Side-chain choices in a minibinder against a bacterial globin

The surface this binder covers on its target, a bacterial globin, is a patch of helices and loops, rich in phenylalanine and leucine and dotted with arginine and lysine. The 69-residue minibinder lies across it mainly with its first two helices. All structures here are computer models, and every effect on binding is predicted from them rather than measured.

Target sequence: MTDKNAQLIHEITYSFYEVATKDFLIGYQFRKIQEFKSSDPLSPPIEAFKNHLPRIEKFWRVQLIGERLTKEDQRFDLINIHKSLNPNKGEVLRWVKLFNETLDQYEDDSNRDFIKLWRKKVSEFEKRFLTFLF

Starting binder: MKGFTREEKIYFALLALYLFAAAEASGGELTEDAKENALLFLMLIMGDDDDEEARRVFEKMLREWEARQ

Here is the predicted structure of the unmutated complex.
Amino acid sequence: MTDKNAQLIHEITYSFYEVATKDFLIGYQFRKIQEFKSSDPLSPPIEAFKNHLPRIEKFWRVQLIGERLTKEDQRFDLINIHKSLNPNKGEVLRWVKLFNETLDQYEDDSNRDFIKLWRKKVSEFEKRFLTFLF
Amino acid sequence: MKGFTREEKIYFALLALYLFAAAEASGGELTEDAKENALLFLMLIMGDDDDEEARRVFEKMLREWEARQ
């Protein structure tokens, strides 16, 4: 990552996963996809998600900075991780809350417009999930 | 969403995020290039299922999205 916004996407994505995987309300959903068991099962290290996180970063780069998907992106790794997602309504709302709190942590004068764009995307995420799942 | 499994509804919610972004970038209209990239996005989030099945699911989702516009 050599782009300032791409680096911010990396940092926020990883920071969110540090919080989300340990969260009292939704952490159990994220822990279903950890790649190995840790000594503290309620506090997995970020390395337990190392193959999953780059896909999440790519998702946000597509949404936020217009990166295009390629067949190289599709060809790797497989993983039926998305089949483990089955959030209830409260869990979607908790996800949004935690994500917005992560955005608050990183927002400063130099990135405010980019963070505003990201908040809009998170709001659209909430809207689409609530509309189509519930 | 009649005819959609719960997993498909999750994938559709994510796909709709992509389709809205692509349509905004093109002035409100979804180009054929954007549709091809949306199919790749769906395949990415579904995890490399059968290509023909993924195309069938995509066509179903695209029809649903277009009906809601």

At the outset, binder helix 1 rests against the globin's Phe125, Arg128, Phe129, Phe132 and Leu133, while helix 2 covers its Phe59 and the loop around its Arg68 and Leu69. Each round builds on the running best and is compared with it.

Round 1 swaps I45M in helix 2, and predicted affinity is far lower. Ile45 has no consistent target contact, yet with methionine the binder cannot be placed reliably. The contacts don't explain this, and isoleucine stays.

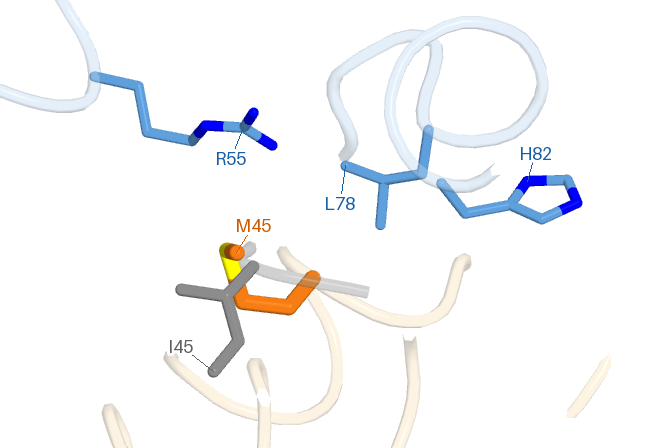
I45M, with the old side chain in gray, the new one in orange, and target Arg55, Leu78 and His82 in blue. Here and below, any dashes link polar atoms that lie close in one sampled model; only those that persist from model to model count as bonds in the text.

Round 2, L17F in helix 1, gives a poorer predicted binder. Leu17 sits against target Glu124, Phe125 and Arg128, whereas the variant has no dependable binding pose. A rigid ring may be too bulky for that space. The starting design remains the running best.

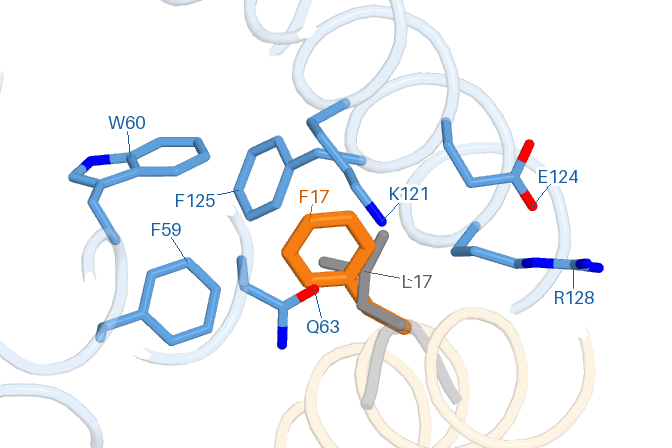
L17F among target residues including Glu124, Phe125 and Arg128.

Round 3 makes N37Q in helix 2, and the modelled interaction gets stronger. Asn37 only grazes target Arg68 and Leu69, but Gln37 lies against that arginine and hydrogen bonds to the Leu69 backbone. The extra methylene probably brings the same amide group within reach of the loop. N37Q is carried forward.

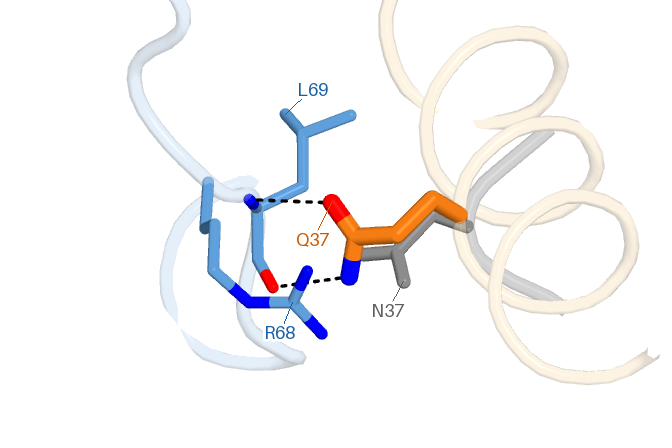
N37Q beside target Arg68 and Leu69.

Round 4 pairs L14V in helix 1 with L40Y in helix 2, and the variant is predicted to bind far more weakly. Binder Leu14 had touched target Phe59, Phe125 and Phe129, and binder Leu40 had touched target Leu69. Afterwards the placement is uncertain. Valine could fall short of the aromatic cluster, or tyrosine could fit badly, but this round cannot separate the two. Both are dropped.

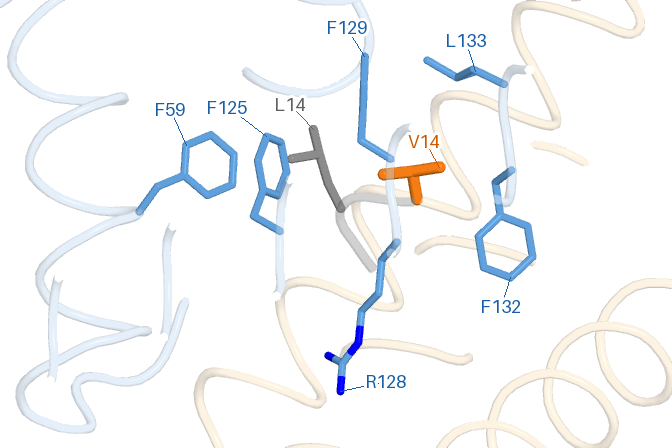
L14V with target residues including Phe59, Phe125 and Phe129.

In round 5 the swap is L14F, and predicted affinity is lower. Phe14 meets the same target phenylalanines as leucine, but its neighbours shift: binder Ala13 and Leu17 lose target Arg128, while Ala16 picks up target Phe132 and Leu17 picks up target Gln63. The larger ring seems to change how helix 1 sits, so even an aromatic patch need not favor another aromatic. Leu14 stays.

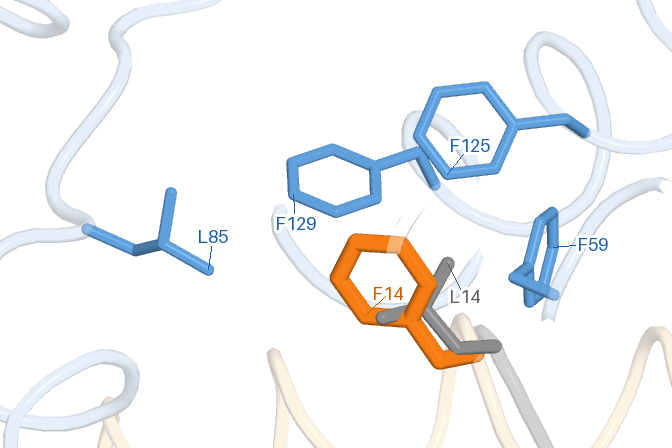
L14F near target Phe59, Leu85, Phe125 and Phe129.

Round 6 tries Q37L, which is predicted to diminish binding sharply. Leucine has no side-chain group to replace glutamine's hydrogen bond to the target Leu69 backbone, which is a plausible cause, though the model is too uncertain to show new contacts. Gln37 is retained.

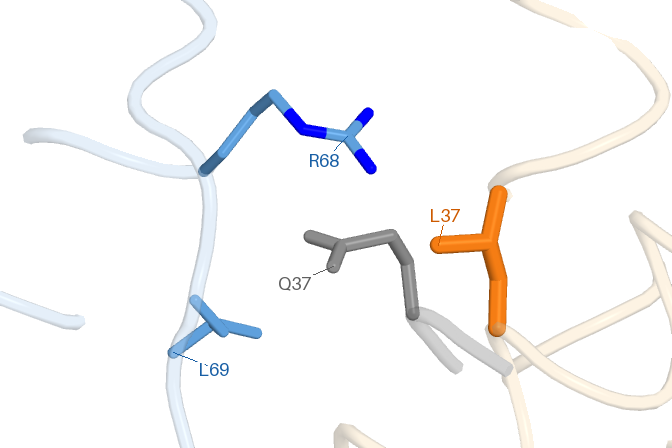
Q37L, laid onto the earlier design's pose, beside target Arg68 and Leu69.

Round 7 combines L17V with D48T, and the result is predicted to bind more tightly. Val17 keeps leucine's contacts with target Glu124, Phe125 and Arg128 using less bulk. In the loop after helix 2, Asp48 had no regular partner, and Thr48 only brushes target Gln74. Helix 2 also gains contacts: the Leu40 backbone hydrogen bonds to target Gln74, Phe41 reaches target Gln63, and Leu44 reaches target Arg55. The binder may be settling more closely, though neither swap can be credited alone. Both join the running best.

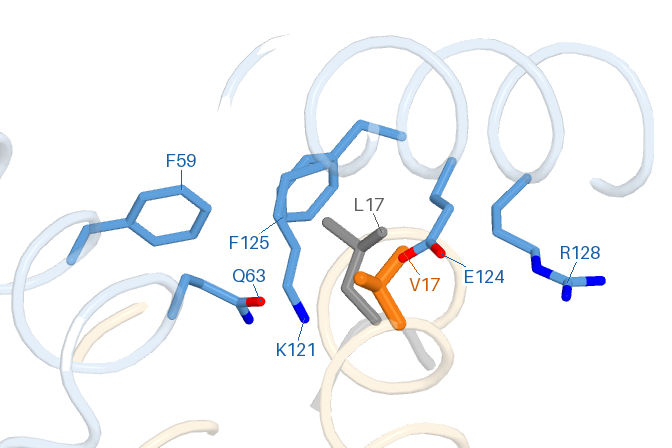
L17V with target residues including Glu124, Phe125 and Arg128.

With Q37E in round 8, the modelled interaction gets much weaker. Glu37 keeps the hydrogen bond to the target Leu69 backbone and even adds a salt bridge to target Arg68, while binder Leu40 loses target Thr70. That hardly accounts for so large a drop. Partly burying a charge may be costly, especially as binder Asp33 was paired with that arginine from the start. The neutral amide stays.

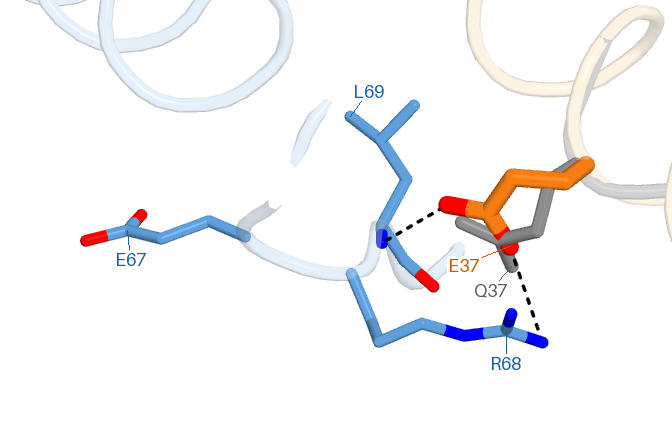
Q37E next to target Glu67, Arg68 and Leu69.

Round 9 puts A13Y into helix 1 and yields a far poorer predicted binder. Ala13 tucks against target Arg128 and Phe129. Tyr13 keeps those, adds target Phe125 and Phe132, and hydrogen bonds to target His82, while binder Leu40 gains target Lys71. The added contacts may reflect crowding where the helix needs to lie close. Alanine is kept.

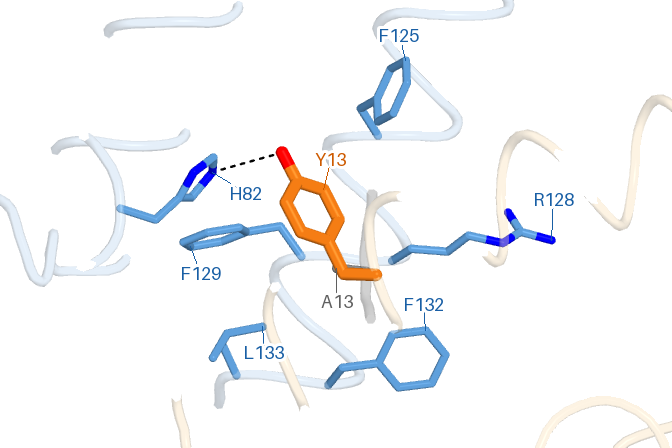
A13Y amid target His82, Phe125, Arg128, Phe129 and Phe132.

Round 10, R6Y near the start of helix 1, leaves predicted affinity about the same. Arg6 hydrogen bonds to target Asn86 and to the backbones of target Pro87 and Leu133. Tyr6 keeps only the Pro87 bond but lies against all of these residues, so ring packing may make up for the lost polar contacts. The running best keeps arginine.

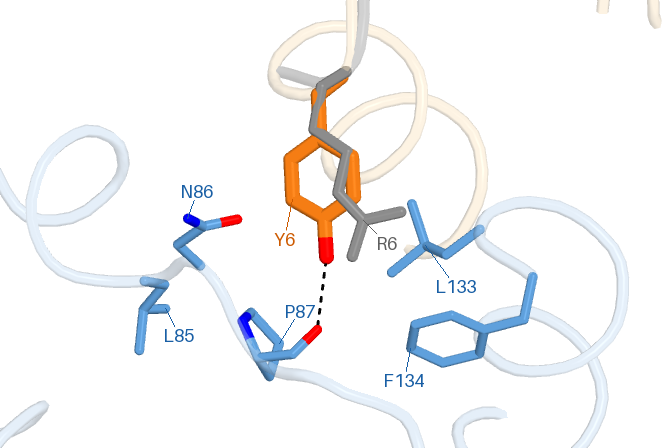
R6Y by target Asn86, Pro87, Leu133 and Phe134.

Round 11 brings L40Y and I45M together, and the pair is predicted to diminish binding. Tyr40 preserves leucine's contacts with target Leu69, Thr70 and Gln74 and adds target Lys71. Ile45 by now makes a backbone hydrogen bond to target Arg55, which Met45 lacks. Binder Leu44 also loses target Phe59 and its backbone bonds to target Arg55 and Gln74. The end of helix 2 appears to loosen, which would fit round 1, although either swap could contribute. Neither is kept.

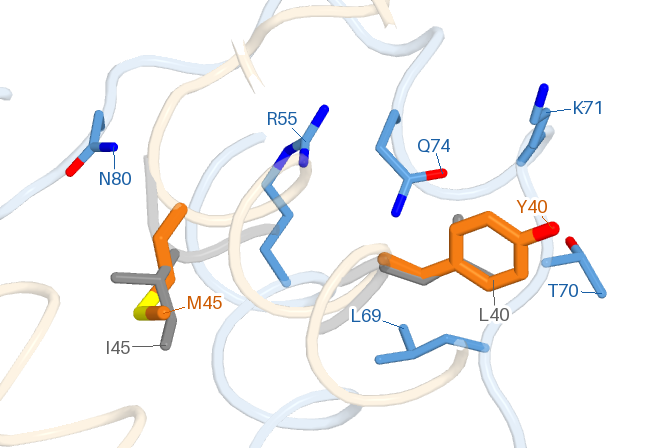
L40Y and I45M with target Arg55, Leu69, Thr70, Lys71 and Gln74.

Round 12 tests A13F, and predicted affinity is much lower. Like tyrosine, the ring extends beyond alanine's partners, here to target His82, Phe125, Phe132 and Leu133. Despite some gains elsewhere, helix 1 gives up existing contacts: Arg6 loses its bond to target Pro87, Ile10 loses target Phe129, and Leu14 loses target Phe125. Both aromatics fare badly, which suggests that bulk is the trouble, with or without a hydroxyl. Ala13 stays.

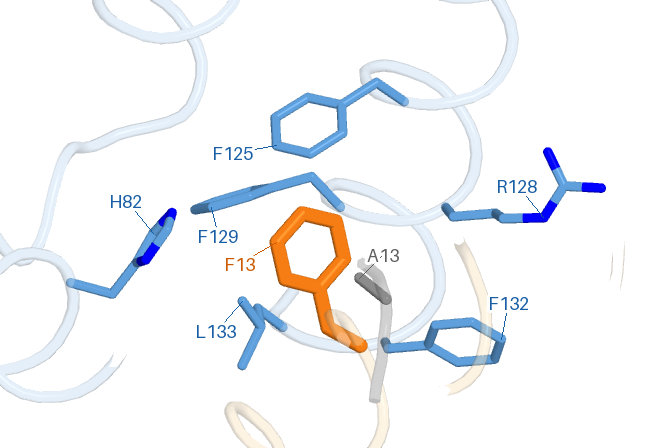
A13F among target His82, Phe125, Arg128, Phe129, Phe132 and Leu133.

In round 13, F41H in helix 2 leaves the modelled interaction essentially unchanged. His41 still covers target Phe59, Val62 and Leu69, and turns phenylalanine's contact with target Gln63 into a hydrogen bond. Binder Ala16 gains target Phe132, while Leu44 loses its backbone bond to target Arg55. Either flat ring seems to serve here, and Phe41 remains.

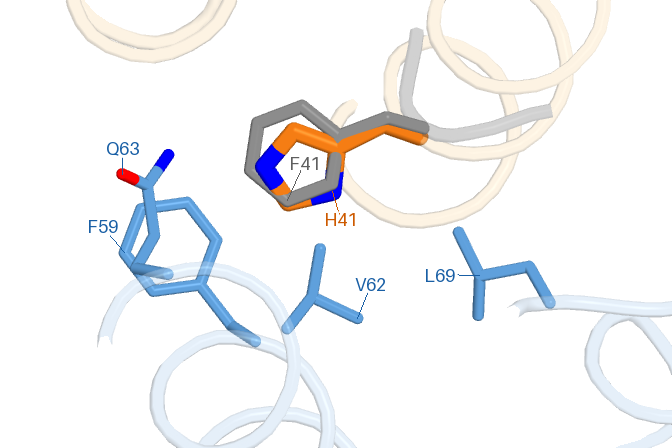
F41H against target Phe59, Val62, Gln63 and Leu69.

Round 14 introduces G47R in the loop after helix 2, and the variant is predicted to bind about as tightly as before. Gly47 scarcely reaches target Arg55, whereas Arg47 hydrogen bonds to target His52 and leans on target Phe76. The cost of ordering a long, flexible side chain may cancel those gains. The swap is not carried forward.

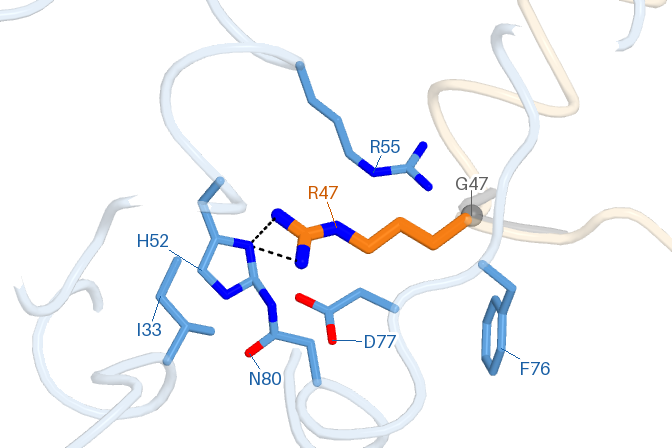
G47R with target residues including His52, Arg55 and Phe76.

Round 15 makes Q37M and L44Q, both in helix 2, and the modelled interaction gets far weaker. Met37 still touches target Arg68 but lacks the bond to the target Leu69 backbone. Leu44 had rested on target Arg55, Lys58 and Phe59, with backbone bonds to Arg55 and Gln74, while Gln44 makes only glancing contacts. Binder Leu40 and Phe41 also lose target Gln74 and Gln63, respectively. A polar site has become greasy and a greasy one polar, and either mismatch could be responsible. Both swaps are dropped.

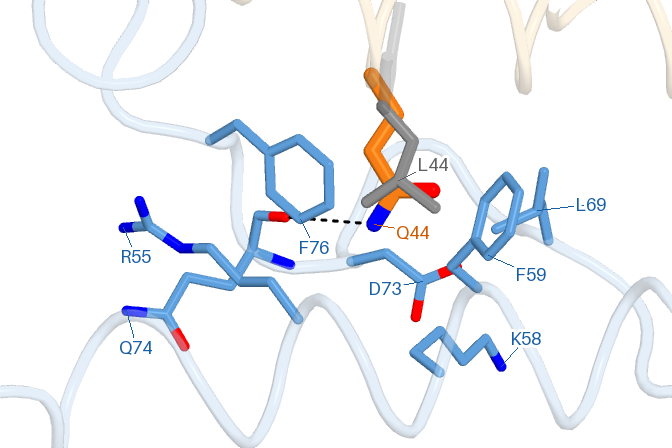
L44Q near target residues including Arg55, Lys58, Phe59 and Gln74.

Round 16 swaps A16D in helix 1, which is predicted to boost binding. Ala16 only skims target Phe132. Asp16 rests against both that ring and target Arg128 and forms a salt bridge with the arginine, although binder Leu44 loses its backbone bond to target Arg55. The charge pair probably pays off because it lies at the edge of the hydrophobic patch, where it could stay partly hydrated. A16D is kept.

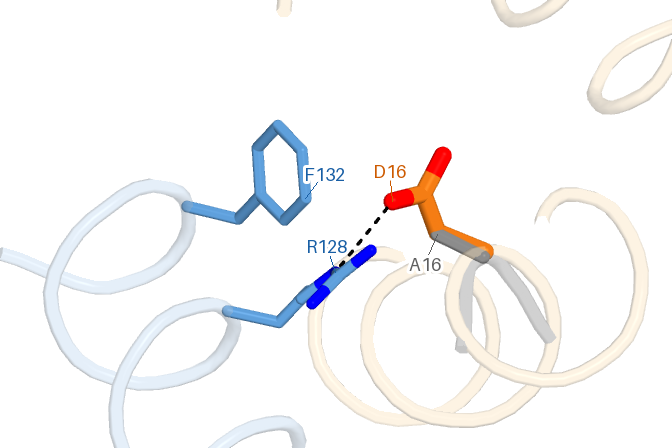
A16D beside target Arg128 and Phe132.

The best design overall carries A16D, L17V, N37Q and D48T. It is a far better predicted binder than the start, and its interface is modelled with confidence.

Final binder: MKGFTREEKIYFALLDVYLFAAAEASGGELTEDAKEQALLFLMLIMGTDDDEEARRVFEKMLREWEARQ

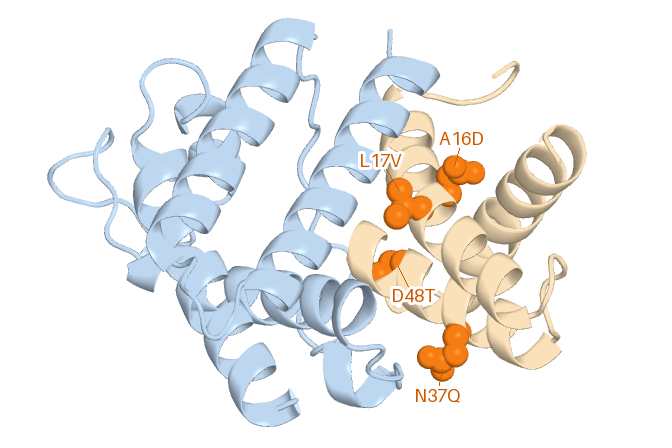
The whole final complex, with the target in pale blue, the binder in pale orange, and side chains that differ from the start as orange spheres.

For this globin, the predictions favor a hydrophobic core of modest-sized side chains on binder helix 1: Ile10, a small Ala13, Leu14 and an aliphatic residue such as Val17, facing the region around target Phe125 and Phe129. On helix 2, Leu40, a ring at 41 (phenylalanine or histidine), Leu44 and Ile45 cover the region around target Phe59 and Leu69. Around that core they favor a neutral glutamine at binder position 37, long enough to reach the target Leu69 backbone, and an aspartate at 16 to pair with target Arg128. Binder positions 6 and 47 tolerate the alternatives tried. The predictions argue against aromatic rings at 14, 17 and especially 13, methionine at 45, and a charged or hydrophobic replacement for Gln37, even when the swap adds contacts.